# Side-chain swaps in a minibinder against the XisI protein

Target, the XisI protein from Bacteroidota: MDRKIKKYQKILTDFLVAESISKDLGTIELQVITDFKNNHFQLVETGWFEKRFIYQVVFHFDIKPNGRVWILVNNTDTLVAEELIKKGIPATDIVLGFHPAHARQYTGFAVA

Starting design, a 94-residue minibinder: MSEKNIEELKKLEEEFRKDYEKSKEEKKKKLRKKYPEEGDEKKIEYGIRLVLREVRQKYLDKYNQILKNLSEEEYKKVINLVLDFDSELYIGNK

Predicted starting complex, target first:
Amino acid sequence: MDRKIKKYQKILTDFLVAESISKDLGTIELQVITDFKNNHFQLVETGWFEKRFIYQVVFHFDIKPNGRVWILVNNTDTLVAEELIKKGIPATDIVLGFHPAHARQYTGFAVA
Amino acid sequence: MSEKNIEELKKLEEEFRKDYEKSKEEKKKKLRKKYPEEGDEKKIEYGIRLVLREVRQKYLDKYNQILKNLSEEEYKKVINLVLDFDSELYIGNK
Repeated sequence: MDRKIKKYQKILTDFLVAESISKDLGTIELQVITDFKNNHFQLVETGWFEKRFIYQVVFHFDIKPNGRVWILVNNTDTLVAEELIKKGIPATDIVLGFHPAHARQYTGFAVA
Repeated sequence: MSEKNIEELKKLEEEFRKDYEKSKEEKKKKLRKKYPEEGDEKKIEYGIRLVLREVRQKYLDKYNQILKNLSEEEYKKVINLVLDFDSELYIGNK
């Protein structure tokens, strides 16, 4: 495993752990779910809010074999790409995966 | 033809922004009545986030339909609008 990939795994995991602690409501639990073998990293919220059962992926990151981090889900108001840059993942290693491929060249981030 | 698709996208974004702000303010008022004490602010923020997810979902199918119909030349003309709208619809950024 590339040293870069291990670095990014730690950055993503630490980010998700911090988010899970700071946003816990008690009745809505936030769970960090990681797969280091396949490089998927999620924060999932579950529980009851105002008579509604909630099950929602809050963040989902993927590290591809080329070492780039794909942001697949951000269901928050956090500018997560900017936060990851502050933590040491350069923009050239971030892909906004929720944009179609032909639009990614205009984002200032990596295409793939 | 190309002007119609671009105009439709601009109109959809305007409708979305109005609905989003209205829904946010309406939900905030309701939650503040329900949770008036000391600011259980996390509950209010969470409830607003749920409503905003619902609003985004209302517009997502139509948005994707319009994008599917845009040519590459049309995309180049409206790319900043597309990137703004994508970030509001898919990842919730402001």

The binder's first helix pairs lysines with target Glu50. Its second helix covers target Leu25, Ile28, Phe49 and Ile54 and forms salt bridges to target Glu45 and Arg52. Its third lies against target Phe98, His99 and Tyr106.

All structures and binding effects here come from computation, not measurement. Each variant is built on and compared with the reference, the best design so far. Residues belong to the binder unless marked as the target's.

## K43I

Lys43, in the second helix, grazes target Leu25 and Phe49. Does K43I make this a better binder?

Prediction: No, it is about the same. Ile43 rests against target Phe49, but the added nonpolar contact brings no evident benefit.

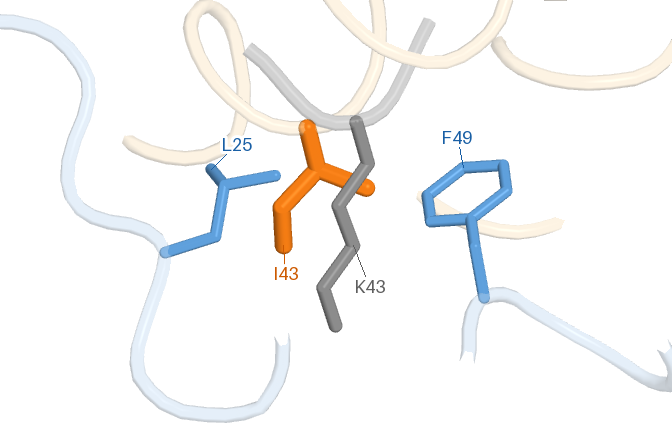
K43I beside target Leu25 and Phe49, with the old side chain gray, the new one orange and target residues blue. Dashes in these pictures mark polar contacts in a single prediction; some don't hold up in repeat predictions, and the text doesn't count them.

## L31F

Leu31, in the first helix, just reaches target Glu50. Is binding worse or better with L31F?

Prediction: Neither. Phe31 meets target Phe49 and Glu50, while Lys27 loses its salt bridge to that glutamate. The changes may cancel.

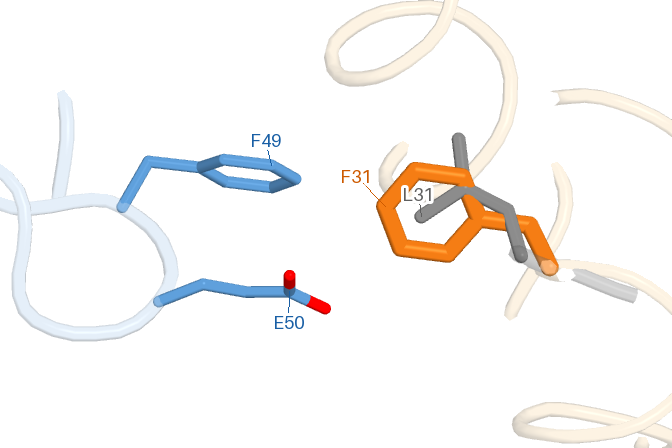
L31F with target Phe49 and Glu50.

## Y35F/K43R

Loop residue Tyr35 brushes target Glu50, and Lys43 grazes target Leu25 and Phe49. Which way does affinity move with Y35F/K43R?

Prediction: It stays put. Arg43 lies against target Phe49, which Phe35 only skims, and Lys42 loses its packing against target Leu25. One contact seems to replace another.

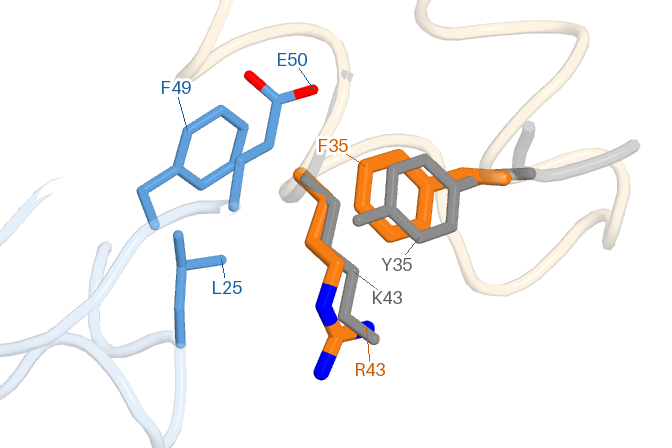
Y35F/K43R with target Leu25, Phe49 and Glu50.

## N93L

Asn93, in the tail, rests on target Leu79. True or false: the N93L variant binds less tightly than the reference?

Prediction: False; binding is roughly equal. Although more hydrophobic, Leu93 makes only glancing contact with target Leu79.

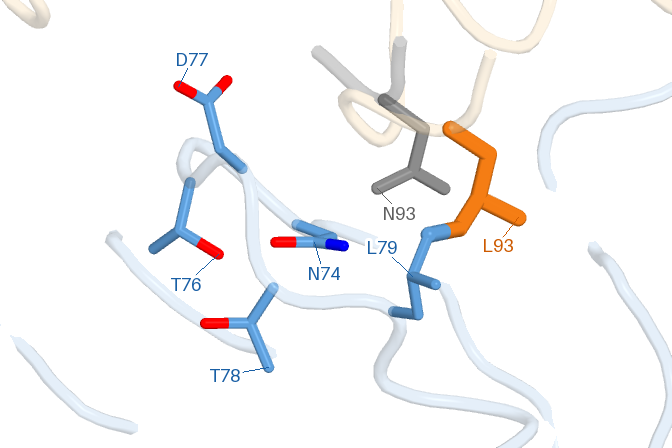
N93L with target Asn74, Asp77 and Leu79.

## S87T

Ser87, in the third helix, has no lasting target contact. Is S87T beneficial, detrimental or neutral?

Prediction: Neutral. Thr87 brushes target Phe98 and His99, and Ile79 gains contact with target Ala103, apparently too little to matter.

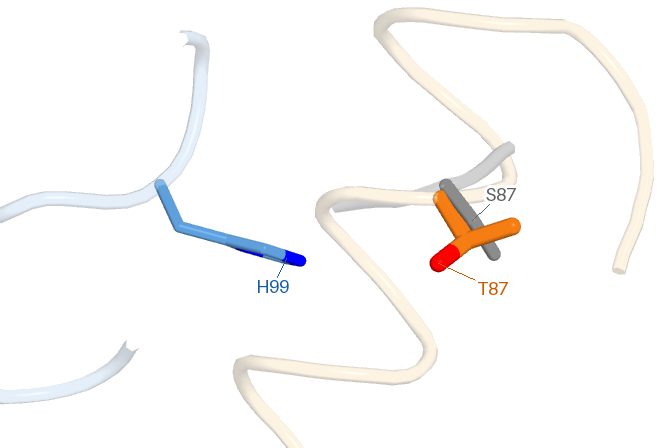
S87T with target His99.

## R53L

Arg53, in the second helix, forms a salt bridge with target Glu45 and leans on target Gln56. Does R53L give tighter, looser or the same binding?

Prediction: The same. Leu53 meets target Asn75, to which Arg49 and Arg56 now hydrogen-bond, perhaps offsetting the lost bridge. The starting design remains the reference.

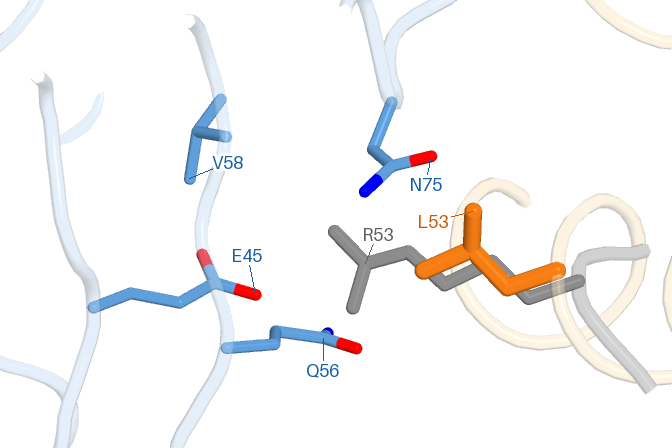
R53L with target Glu45, Gln56 and Asn75.

## Y75F/I91G

In the third helix, Tyr75 contacts target His102, and Ile91 sits against target Asn74 and Phe98. Does Y75F/I91G make a better binder?

Prediction: Yes, and this becomes the reference. Phe75 and Ile79 meet target Ala103, while Gly91 scarcely reaches target Asn74. Target Asp77 gains a hydrogen bond from Tyr20 and a salt bridge from Arg56. Trimming bulk may let the binder settle differently, but neither swap can be credited alone.

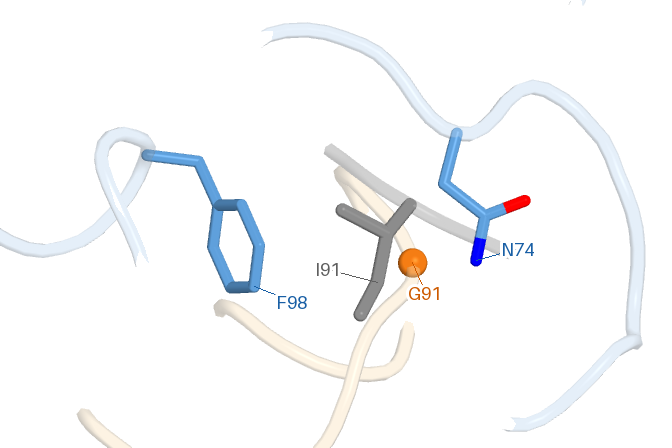
I91G with target Asn74 and Phe98.

## K94Q

The terminal Lys94 skims target Leu96, Thr107 and Phe109. Is binding worse or better with K94Q?

Prediction: Neither; it is essentially unchanged. Gln94 has no stable target contact, and the hydrogen bond from Tyr20 to target Asp77 disappears without evident cost.

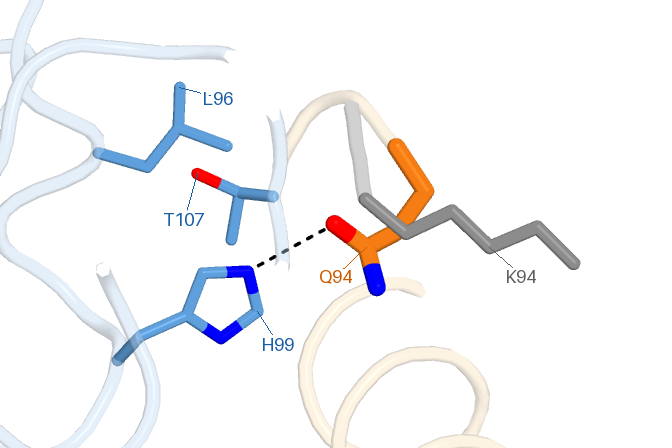
K94Q with target Leu96, His99 and Thr107.

## S87Q

In this reference, Ser87 lightly touches target His99. Which way does affinity move with S87Q?

Prediction: Upward, and the swap is kept. Gln87 only brushes target Leu79, Phe98 and His99. Elsewhere, Tyr35 hydrogen-bonds to target Glu50, Leu83 meets target Ala103, and Asn93 bonds backbone to backbone with target Asp77. Glutamine reaches farther than serine or threonine and may help indirectly by adjusting the fit.

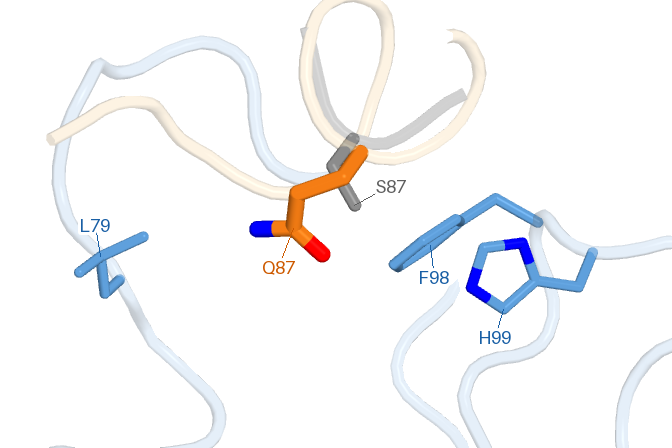
S87Q with target Leu79, Phe98 and His99.

## G92D

Gly92, in the tail, skirts the target loop from Asn74 to Leu79. True or false: the G92D variant binds less tightly than the reference?

Prediction: True. Asp92 lies against target Phe98, but contacts with target Thr76, Asp77 and Ala103 are lost elsewhere. A charged side chain probably fits poorly beside this ring and an already acidic loop.

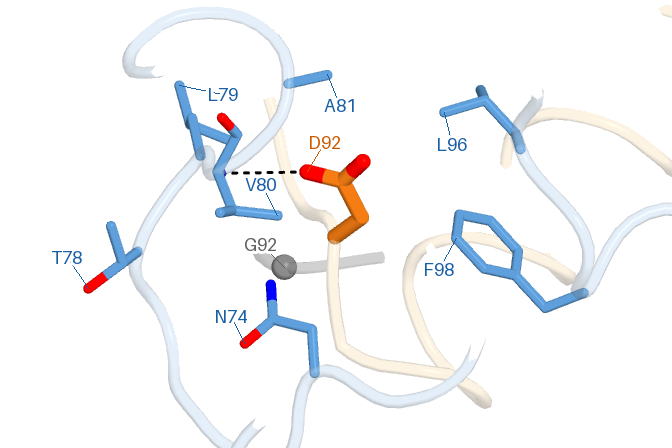
G92D with target Asn74, Leu79 and Phe98.

## K30R

Lys30, in the first helix, makes no persistent target contact. Is K30R beneficial, detrimental or neutral?

Prediction: Beneficial, so it joins the reference. Arg30 also stays off the target. Lys43 settles onto target Phe49, while other residues lose contacts with target Glu50, Ile54 and Asn74. These changes do not explain the gain.

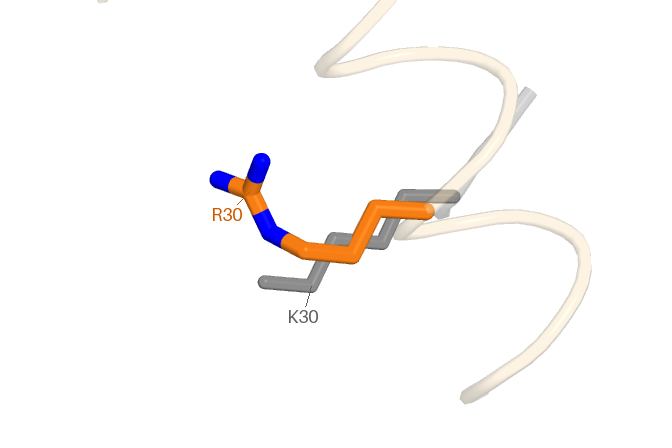
K30R, with no target residue near enough to draw.

## K94V

Lys94 now grazes target Leu79. Does K94V give tighter, looser or the same binding?

Prediction: Looser. Val94 nestles against target Leu79, but Tyr20 and Asn93 lose hydrogen bonds to target Asp77, as does Arg56 to target Asn75. Unlike the polar glutamine, valine may draw the tail into a less favorable position.

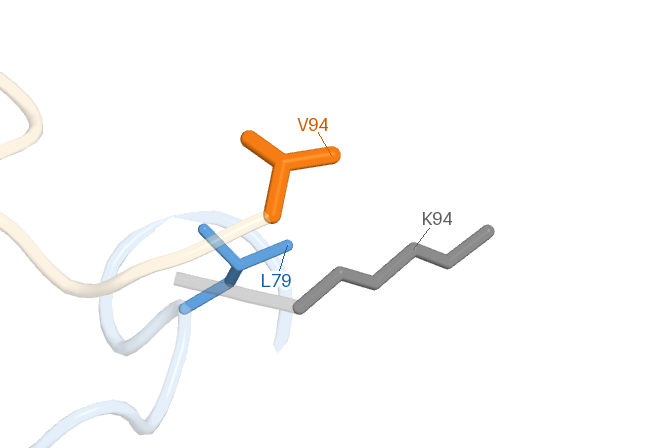
K94V with target Leu79.

## K42R/L83Y

Lys42, in the second helix, skims target Ser22, Asp24 and Leu25. Leu83, in the third, sits among target His99, Ala103, Tyr106 and Thr107. Does K42R/L83Y make a better binder?

Prediction: No, a far worse one. Arg42 hydrogen-bonds to the backbone of target Ser22 and Asp24, but Tyr83 retains packing only with target Thr107. The ring may be too large for the leucine's niche, though neither swap is tested alone.

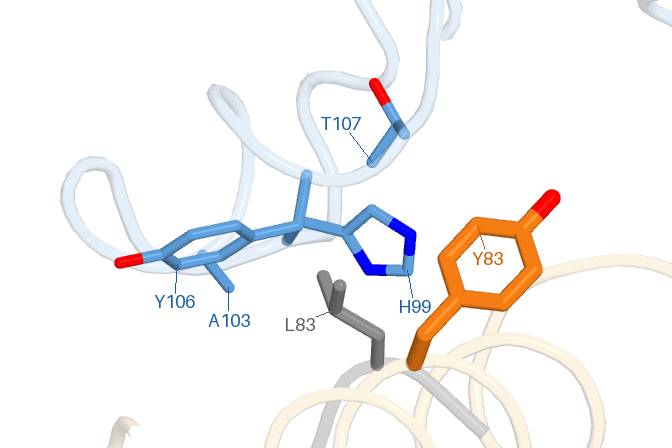
L83Y with target His99, Ala103, Tyr106 and Thr107.

## K34E

Lys34, in the first helix, forms a salt bridge with target Glu50. Is binding worse or better with K34E?

Prediction: Worse. Glu34 puts a negative charge beside target Glu50, which also loses its hydrogen bond from Tyr35. Repulsion probably contributes, even though Lys27 regains its bridge.

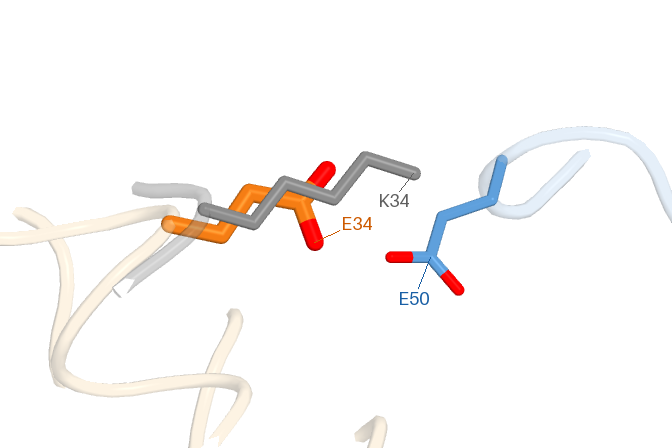
K34E with target Glu50.

## G47E/L83E

Gly47, in the second helix, just reaches target Phe49, while Leu83 nests among target His99, Ala103, Tyr106 and Thr107. Which way does affinity move with G47E/L83E?

Prediction: Sharply downward. Glu47 contacts target Phe49 and bridges to target Arg52, but lies near the like-charged target Glu50. Glu83 merely brushes target Tyr106 and Thr107. Lost hydrophobic packing, repulsion or both could be responsible.

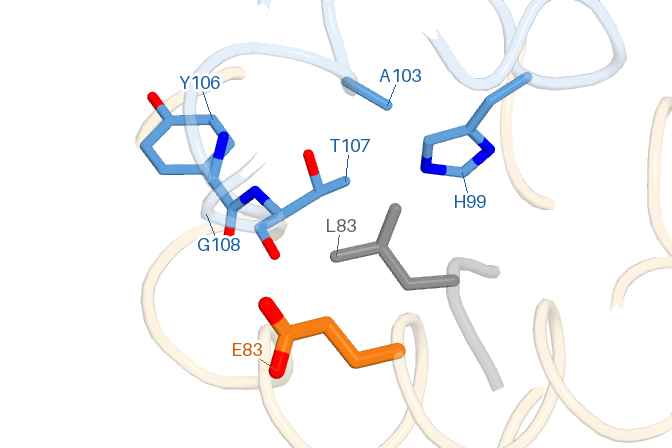
L83E with target His99, Ala103, Tyr106 and Thr107.

## G47I

Gly47 offers only light contact with target Phe49. True or false: the G47I variant binds less tightly than the reference?

Prediction: True. Ile47 presses against target Phe49, while Lys34 and Tyr35 lose their bonds to target Glu50. Bulk here may push the partners out of alignment, which could also apply to glutamate.

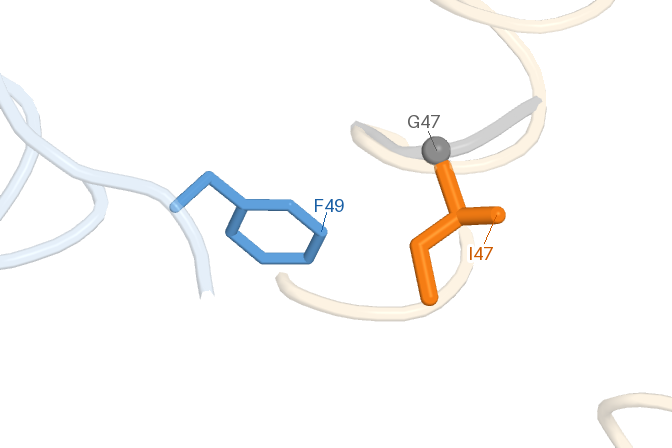
G47I with target Phe49.

## D86E

Asp86, in the third helix, rests against target His99 and hydrogen-bonds to it. Is D86E beneficial, detrimental or neutral?

Prediction: Strongly detrimental. Glu86 keeps the hydrogen bond but loses the packing, and contacts with target Asn75, Thr76 and Asp77 are lost elsewhere. With charge unchanged, the extra length is the likely cause.

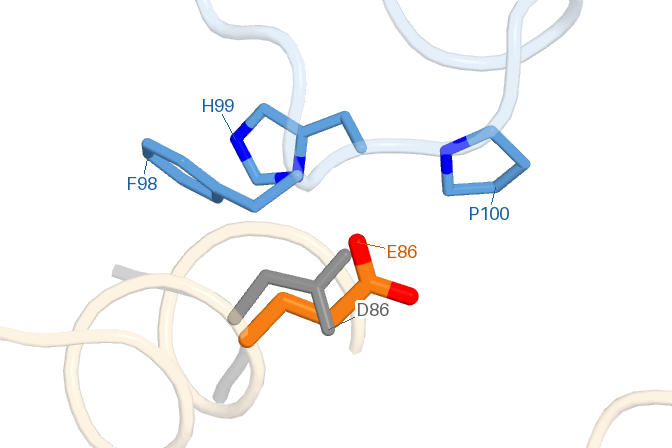
D86E with target Phe98, His99 and Pro100.

## K24R

Lys24, in the first helix, grazes target Asp77. Does K24R give tighter, looser or the same binding?

Prediction: Looser. Arg24 has no lasting target contact. Despite some new contacts elsewhere, hydrogen bonds from Tyr20 to target Asp77 and from Arg56 to target Asn75 disappear. The broader arginine may unsettle the fit along this loop.

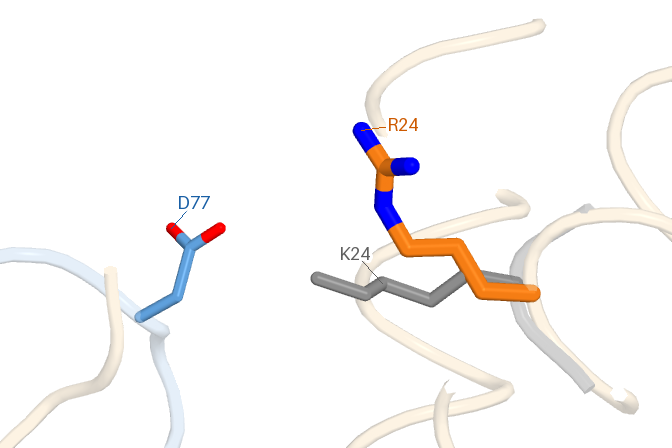
K24R with target Asp77.

## What this target wants from a binder

The best design carries K30R/Y75F/S87Q/I91G and is predicted to bind far better than the start.

Final sequence: MSEKNIEELKKLEEEFRKDYEKSKEEKKKRLRKKYPEEGDEKKIEYGIRLVLREVRQKYLDKYNQILKNLSEEEFKKVINLVLDFDQELYGGNK

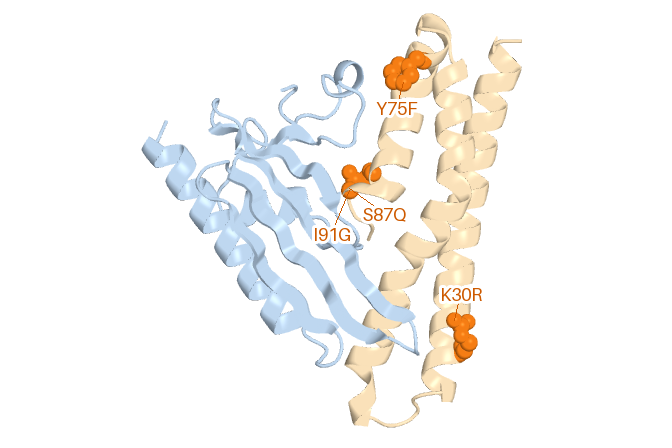
The final complex, with the target pale blue, the binder pale orange and side chains that differ from the start as orange spheres.

In the modelled interface, Tyr46 and Leu50 cover the hydrophobic patch around target Phe49. Arg53 and Glu54 pair with target Glu45 and Arg52, although leucine is tolerated at 53 in the starting design. Phe75, Ile79, Val82, Leu83 and Tyr90 line the target surface from Phe98 to Thr107.

The predictions favor a positive side chain at binder position 34 facing target Glu50, the short aspartate at 86 against target His99, and probably leucine at 83. They also favor glutamine at 87, phenylalanine at 75 together with glycine at 91, and, for unclear reasons, arginine at 30. Hydrogen bonds to the target loop around Asn75 and Asp77 accompany the improved designs, though the one from Tyr20 can be lost without cost.

They disfavor bulk in place of Gly47, aspartate in place of Gly92, valine at 94 and arginine at 24. Extra packing against target Phe49 is not enough by itself, so judge each new contact by what it displaces elsewhere.